The target is a DUF4926 domain-containing protein from Arthrobacter.

Target sequence: MSPVTHRITVGDLVRVARPTVIEGTDYTDRRGTVMRERFDVRGFTLFVTFPEAGLASDWFHPDELER

Starting nanobody, numbered sequentially along the chain: QVQLVESGGALVQPGGSLRLSCAASGFTSSIDVTRWYRQAPGKEREWVAAIDFDIDFITYEDSVKGRFTISRDDARNTVYLQMNSLKPEDTAVYYCAALDEGALLRRLLGLPYSHWGQGTQVTVSS

Structure prediction before any mutation:
């Protein structure tokens, strides 16, 4: 079974589908666009921008996101 | 030793301008994103602006769009926040914060996600 995380890629519109607060910014339920992807020792991660919501861009794990 | 130092905060009149600086030193890996935050007395800290170094992607909080401009000087390892048309509502301590390659691992381990400066005071008053 392919991991769902490998199906989210640059250009995808995503929603932050888990309660997610990073350094005082509440991203919960906000929608954004995936701009970058990075694979590191902890797995696959996605850089998301939030131009409509006016929130700082940040890195998310795929399990925090929903297409 | 990783360090961010903000400077440029001052007392200014409404409609005035300031340029804040965020000087970085001691980083062993490249910085992915630099962000500006501000915290007014009695309020929670809020995000203001961000710059993504790989693609020069810049975002602003809605209330500062058109008035504030973030930029960088790679030779000085410094990010700037040019603040124009300042309002009393912009009064706050301004902080810069940097995400480097270690940020995601630190978050998973319960350690500080970003590296933070100590802040610089901006006061806009008539």
């Amino acid at each position: 079974m392919s991991p769902v995380t490998h199906r989210i890629t640059v250009g995808d519109l995503v929603r932050v589908a888990r309660p997610t607060v990073i350094e005082g910014t509440d991203y919960t339920d906000r929608r954004g666009t995936v701009m970058r992807e990075r694979f590191d020792v902890r797995g696959f991660t996605l850089f998301v921008t939030f131009p409509e919501a006016g929130l700082a861009s940040d890195w998310f794990h795929p399990d925090e996101l929903e297409r | 030793q990783v360090q961010l130092v903000e400077s440029g905060g001052a007392l200014v009149q409404p409609g005035g301008s300031l340029r804040l600086s965020c000087a970085a030193s001691g980083f062993t890996s490249s910085i992915d994103v630099t962000r500006w935050y501000r915290q007014a007395p009695g309020k929670e800290r809020e995000w203001v602006a961000a710059i993504d170094f790989d693609i020069d992607f810049i975002t602003y909080e809605d209330s500062v769009k058109g008035r504030f401009t973030i930029s960088r000087d790679d030779a000085r390892n410094t990010v700037y926040l040019q603040m124009n048309s300042l309002k009393p509502e912009d009064t706050a301590v301004y902080y810069c914060a940097a995400l480097d390659e270690g940020a995601l691992l630190r978050r998973l381990l319960g350690l500080p996600y970003s590296h933070w400066g100590q802040g610089t005071q901006v006061t806009v008053s008539s």

All structures and outcomes here are computed predictions, and none has been checked by experiment.

## Design 1: CDR1 and CDR3

V33D/S114K puts an acid in the binder's CDR1 and a base in its CDR3. The starting sequence, our first incumbent, has no reliable placement on the target, so Val33 and Ser114 have no known partners. Predicted affinity is lower, and both edits are dropped. The variant cannot be placed either, so contacts offer no explanation.

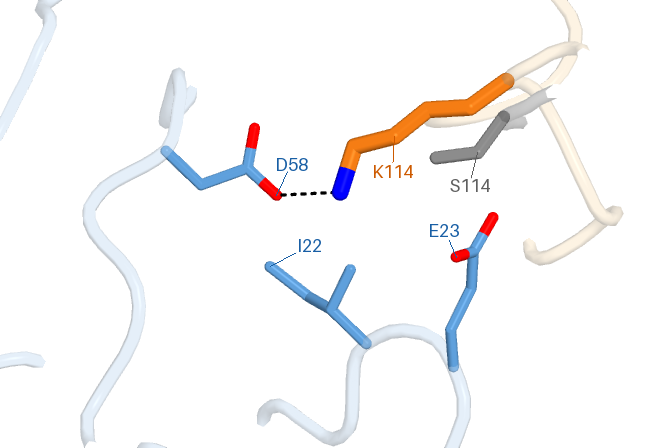
S114K near target Ile22, Glu23 and Asp58, with the old side chain gray, the new one orange and target residues blue. In every panel, a dashed line is a polar contact in that particular model; the discussion ignores those that don't recur across predictions.

## Design 2: Replacing two arginines

R35L/R107P/Y113V/S114D removes a positive charge each from CDR1 and CDR3, trades a ring for valine and adds an acid. None of the old residues has assignable contacts. The incumbent stays, since predicted affinity is lower. How the variant sits remains uncertain.

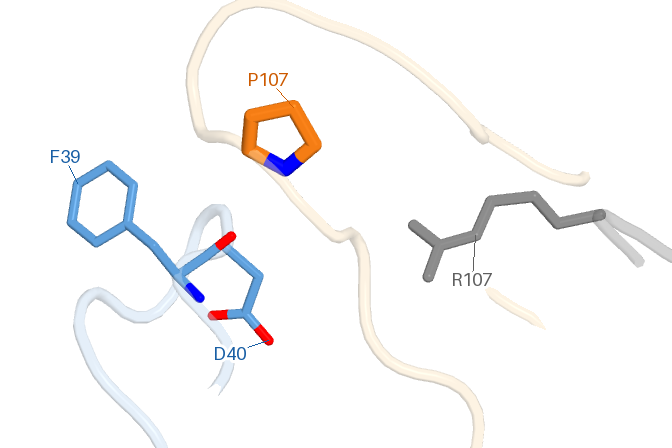
R107P near target Phe39 and Asp40, with the old binder overlaid on the new pose.

## Design 3: Isoleucine at 113

Y113I exchanges a CDR3 tyrosine, whose partners are unknown, for a branched aliphatic side chain. This gives lower predicted affinity and is discarded. No clear binding mode emerges, so removing the ring is apparently not sufficient.

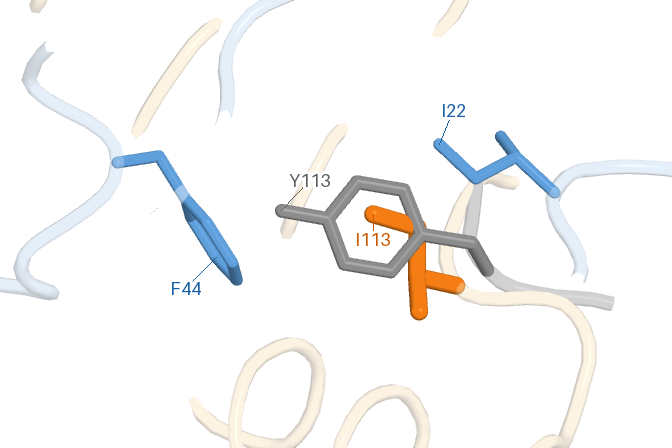
Y113I near target Ile22 and Phe44, with the old binder overlaid on the new pose.

## Design 4: Across the three loops

R35H/I55T/L104F/L105D puts histidine in CDR1, makes CDR2 more polar and replaces neighboring CDR3 leucines, all at positions without defined contacts. Against the incumbent, predicted affinity is lower. The edits are set aside, with no dependable structure to suggest a cause.

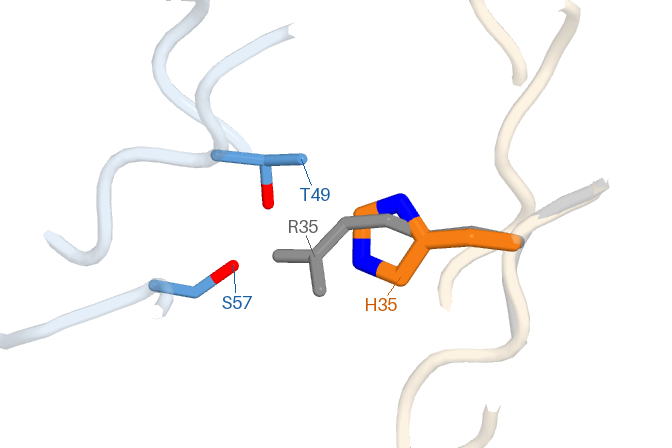
R35H near target Thr49 and Ser57, with the old binder overlaid on the new pose.

## Design 5: Glutamate at 99

L99E turns a hydrophobic CDR3 residue, with no established partner, into an acid. Predicted affinity comes out lower, so leucine stays. The glutamate's contacts are equally unresolved.

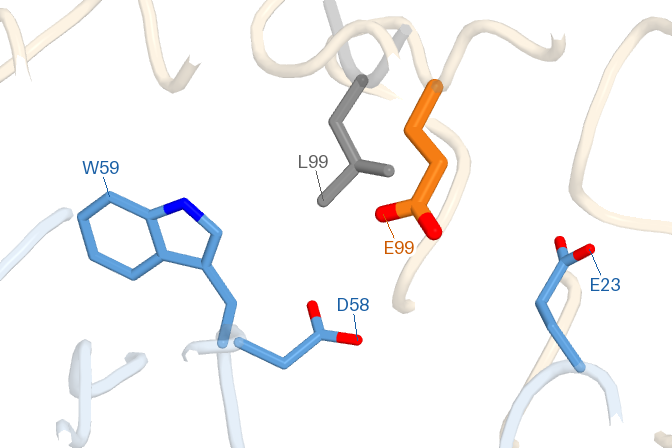
L99E near target Glu23, Asp58 and Trp59.

## Design 6: Mostly conservative exchanges

D32E/R35L/I55L/E101Q lengthens an acid, reshapes a hydrophobic side chain and neutralizes binder Arg35 and Glu101. What the old residues touch is unknown. The result is lower predicted affinity, again without a settled orientation, and nothing is kept.

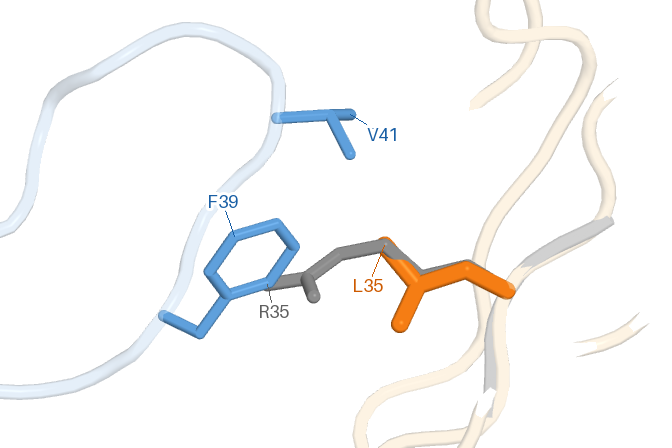
R35L near target Phe39 and Val41, with the old binder overlaid on the new pose.

## Design 7: Neutral polar side chains

R35Y/D54N/E101N/S114T removes a charge from each binder loop and adds a methyl group at 114. The original contacts are undetermined. Predicted affinity is lower and the docking still ambiguous, so the incumbent stands.

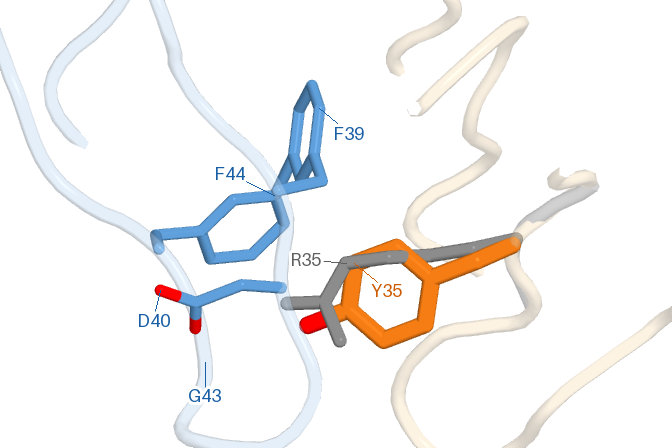
R35Y near target Phe39, Asp40, Gly43 and Phe44, with the old binder overlaid on the new pose.

## Design 8: Redistributing CDR3 charge

L99K/R107N/Y113H/S114R removes the positive charge at 107, adds others at 99 and 114, and puts histidine at 113. The replaced residues have no identifiable partners. With lower predicted affinity and no trustworthy placement, this design is also dropped.

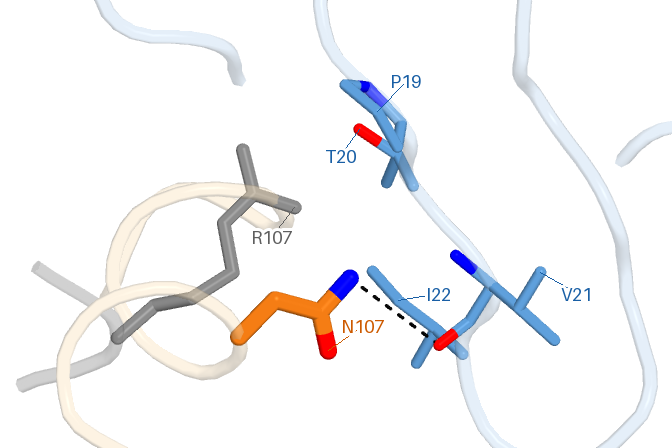
R107N near target Pro19, Thr20, Val21 and Ile22, with the old binder overlaid on the new pose.

## Design 9: Amides and hydroxyls

D32N/R35T/E101S/S114N installs small, neutral polar residues at CDR1 and CDR3 positions whose contacts are unknown. Predicted affinity is lower, for reasons the uncertain structure cannot reveal. The starting sequence remains the incumbent.

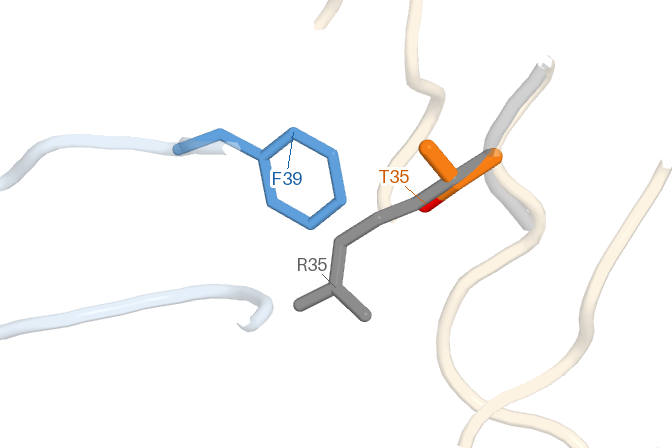
R35T near target Phe39, with the old binder overlaid on the new pose.

## Design 10: Serine at 113

Y113S replaces the CDR3 tyrosine, which has no assignable contacts, with a much smaller hydroxyl-bearing residue. Predicted affinity is higher, and this design becomes the incumbent.

The binder now has a defined placement, with Ser113 hydrogen bonding to Glu23, in a target loop, through both backbone and side chain. A short polar residue probably lets the backbone approach while supplying a bond of its own. Isoleucine, tried alone in design 3, has no such hydroxyl.

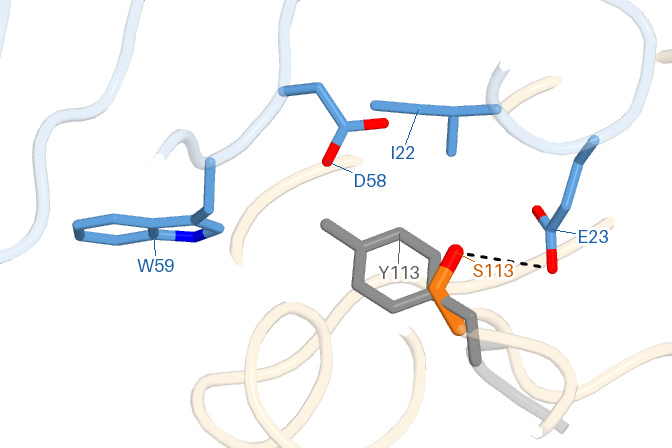
Y113S near target Ile22, Glu23, Asp58 and Trp59.

## Design 11: Arginine at 108

L108R adds a positive charge in CDR3, where Leu108 makes no lasting contact with the target. Predicted affinity is lower, and the edit is not kept.

Arg108 lies against target His61 and forms a salt bridge with Asp63, while binder Asp52 gains one with target Arg36. However, binder Leu104 loses its packing against target Phe60, and binder Leu105 leaves target Arg42. The new charge pairs may not repay that lost packing.

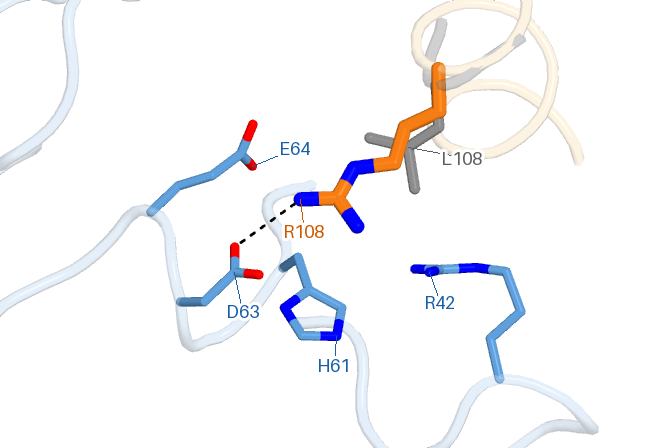
L108R near target Arg42, His61, Asp63 and Glu64.

## Design 12: Alanine at 114

S114A removes the hydroxyl from a CDR3 serine that hydrogen bonds to target Glu23 through backbone and side chain. The design has lower predicted affinity, so the incumbent keeps serine.

Ala114 retains only the backbone bond, and binder Glu101 loses its salt bridge with target Arg38. Either loss could account for the result, so the cost may depend on the surrounding sequence.

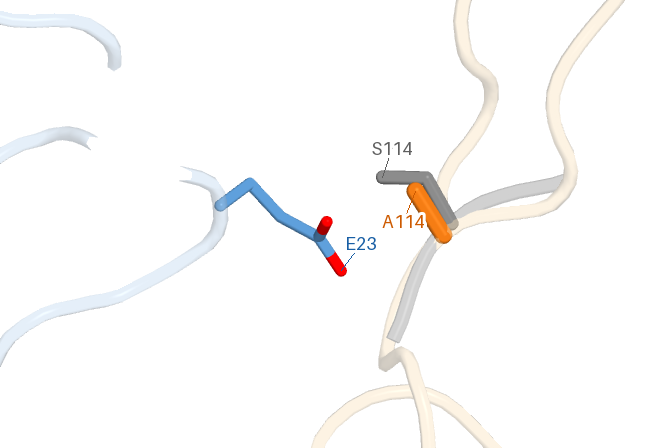
S114A beside target Glu23.

## Design 13: Changing side-chain sizes

V33I/F57L/E101D/S113Y alters all three loops and restores tyrosine at 113. In the incumbent, binder Val33 rests on target Phe47 and binder Phe57 on target Pro51. Binder Glu101 pairs with target Arg38, and Ser113 bonds to target Glu23. Predicted affinity is lower, and the set is rejected.

The binder shifts. Tyr113 lies against target Ile22, Glu23 and Asp58, hydrogen bonding to Asp58 instead of Glu23. Binder Leu57 and Ile55 meet target Phe47, which Ile33 only grazes, and Asp101 moves against target Arg42. Binder Asp32 and Asp54 lose their salt bridges to target Arg36. Lost polar contacts plausibly outweigh the new packing, though no single edit can be blamed.

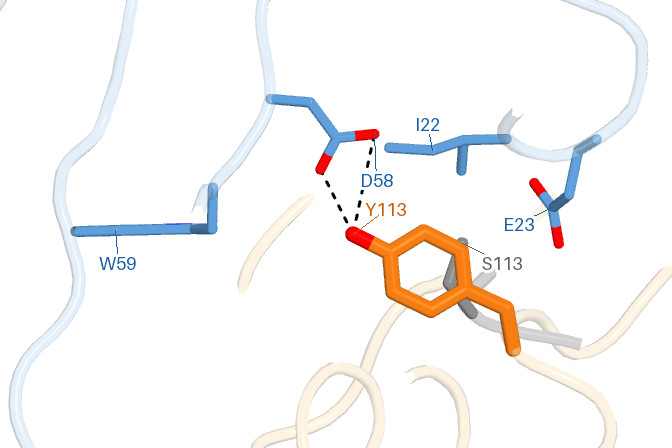
S113Y near target Ile22, Glu23, Asp58 and Trp59.

## Design 14: Four CDR3 positions

L99F/E101R/L108R/S114A combines a larger hydrophobic residue and a charge reversal with two edits already seen. Binder Leu99 touches target Asp58 and Trp59, Glu101 pairs with target Arg38, Leu108 has no stable partner, and Ser114 bonds to target Glu23. Together the edits give higher predicted affinity, and all four enter the incumbent.

Phe99 rests against target Ile22 and Glu23, and Ala114 packs against that glutamate while keeping its backbone bond. Arg108 contacts target His61 and forms salt bridges with the helical Asp63 and Glu64, although target Arg18 is nearby. In CDR2, Asp52 gains a hydrogen bond to target Trp59, and Phe57 moves from target Pro51 to Phe47 and Ser57. Binder Asp32 loses its bonds to target Arg36 and Trp59.

Arg101 sits against target Arg38 and Arg42, where like charges should repel. Fuller pairing with the acidic helix and new aromatic packing may compensate, but the contributions cannot be separated. Notice that L108R and S114A each lower predicted affinity alone: an edit that fails by itself can still belong to a successful combination.

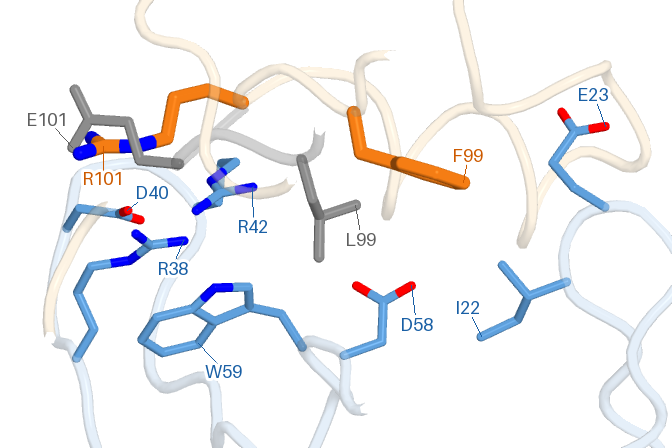
L99F/E101R near target Ile22, Glu23, Arg38, Arg42, Asp58 and Trp59.

## Design 15: One smaller, one larger

V33A/G102Y trims a CDR1 valine that only brushes target Phe47, Ser57, Asp58 and Trp59, and adds a ring at CDR3 Gly102, which has no persistent contact. Predicted affinity is higher, and both edits carry forward.

Neither new residue touches the target consistently, so direct contacts do not explain the gain. Elsewhere, binder Asp32 leaves target Trp59 and forms a salt bridge with Arg42. Binder Arg35 switches its hydrogen bond from target Tyr27 to the backbone of Ser57, and framework Arg45 replaces binder Tyr37 in bonding to the backbone of target Glu23. The edits may act indirectly, by changing how the loops settle.

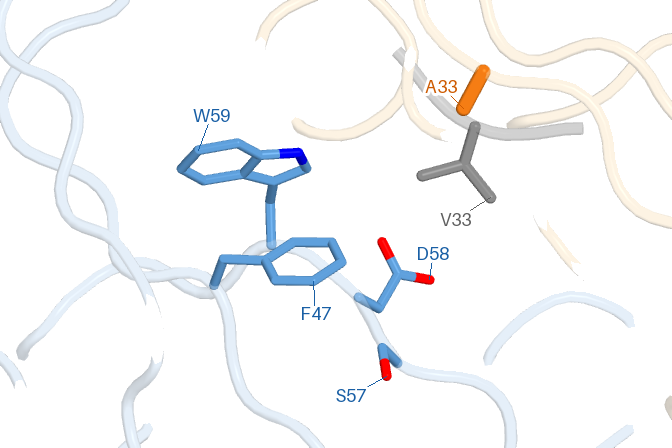
V33A near target Phe47, Ser57, Asp58 and Trp59.

## Design 16: Aromatics in CDR2 and CDR3

I55Y/T59Y/R101W/A114Y introduces four aromatic side chains. Binder Ile55 nestles against target Arg36, Phe47 and Trp59, while Thr59 lightly touches target Ser57. Arg101 lies against target Arg42, and Ala114 against target Glu23. Predicted affinity is far lower, leaving the incumbent unchanged.

The binder can no longer be placed reliably. Crowding at the closely engaged positions 55 and 114 is a reasonable guess, but there are no new contacts to confirm it.

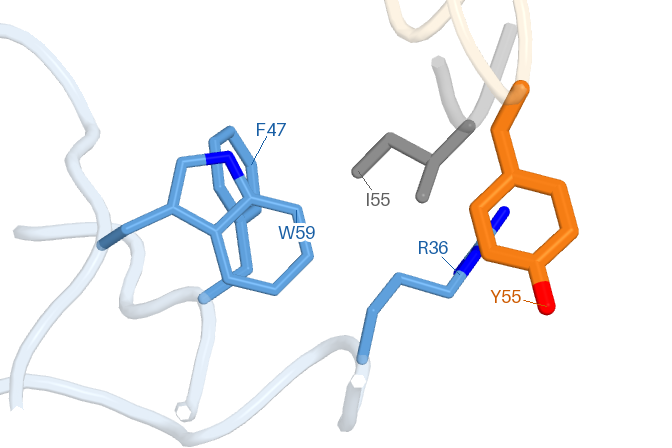
I55Y near target Arg36, Phe47 and Trp59, with the variant overlaid on the earlier design's pose.

## Design 17: Prolines and small residues

F53P/F99P/L104A/A114S replaces two rings with proline, shortens a leucine and restores serine at 114. Binder Phe53 has no regular partner, Phe99 and Ala114 contact target Glu23, and Leu104 lies against target Thr45, Trp59 and Phe60. The incumbent holds, as the variant's predicted affinity is lower.

In a shifted arrangement, Pro53 meets target Phe47, Pro99 meets target Trp59, and Ala104 touches target Phe60 and His61. Ser114 bonds to target Glu23 through its side chain, but the backbone bond is gone. Binder Asp32 loses its salt bridges to target Arg38 and Arg42. Reduced hydrophobic bulk and proline's backbone constraints may both contribute.

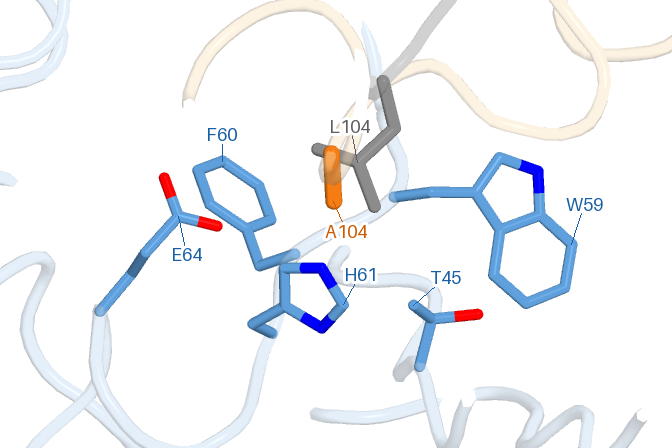
L104A near target Thr45, Trp59, Phe60, His61 and Glu64.

## What the predictions favor

The best design overall is design 15, carrying V33A/L99F/E101R/G102Y/L108R/Y113S/S114A. Its predicted affinity is far higher than that of the start, and its interface is modelled with moderate confidence.

Final sequence: QVQLVESGGALVQPGGSLRLSCAASGFTSSIDATRWYRQAPGKEREWVAAIDFDIDFITYEDSVKGRFTISRDDARNTVYLQMNSLKPEDTAVYYCAAFDRYALLRRRLGLPSAHWGQGTQVTVSS

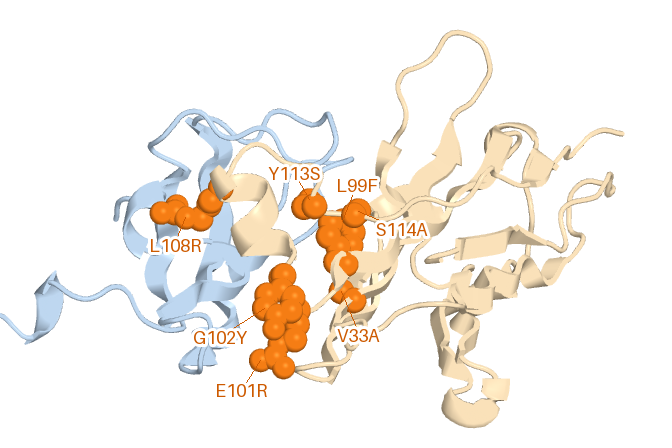
The whole final complex, with the target pale blue, the binder pale orange and side chains that differ from the start as orange spheres.

At target Glu23, the predictions favor small residues at binder positions 113 and 114, whose backbones hydrogen bond to it. Serine at 113 has the clearest support, as the only edit that raises predicted affinity alone. Binder Phe99 and framework Arg45 and Trp116 engage the same glutamate.

Over the target strands bearing Phe47, Trp59 and Phe60, the favored binder offers hydrophobic Ile55, Phe57 and Leu104, with Asp52 hydrogen bonding to target Trp59. Nearby, binder Arg35 pairs with target Asp58, and framework Trp47 covers the target loop from Gly54 to Ala56.

The charged patches are met largely by opposite charges: binder Asp32 and Asp54 face target Arg38 and Arg42, while binder Arg107 and Arg108 face the acidic helix at Asp63 and Glu64. Binder Arg101 is tolerated beside target Arg42, but is never shown to help alone. Most of these preferences rest on modelled contacts rather than isolated edits.

The predictions argue against bulky residues at 113, against adding several aromatics at once across the contact surface, and against combining loop prolines with a shortened Leu104. They also caution against gaining a salt bridge at the expense of existing packing.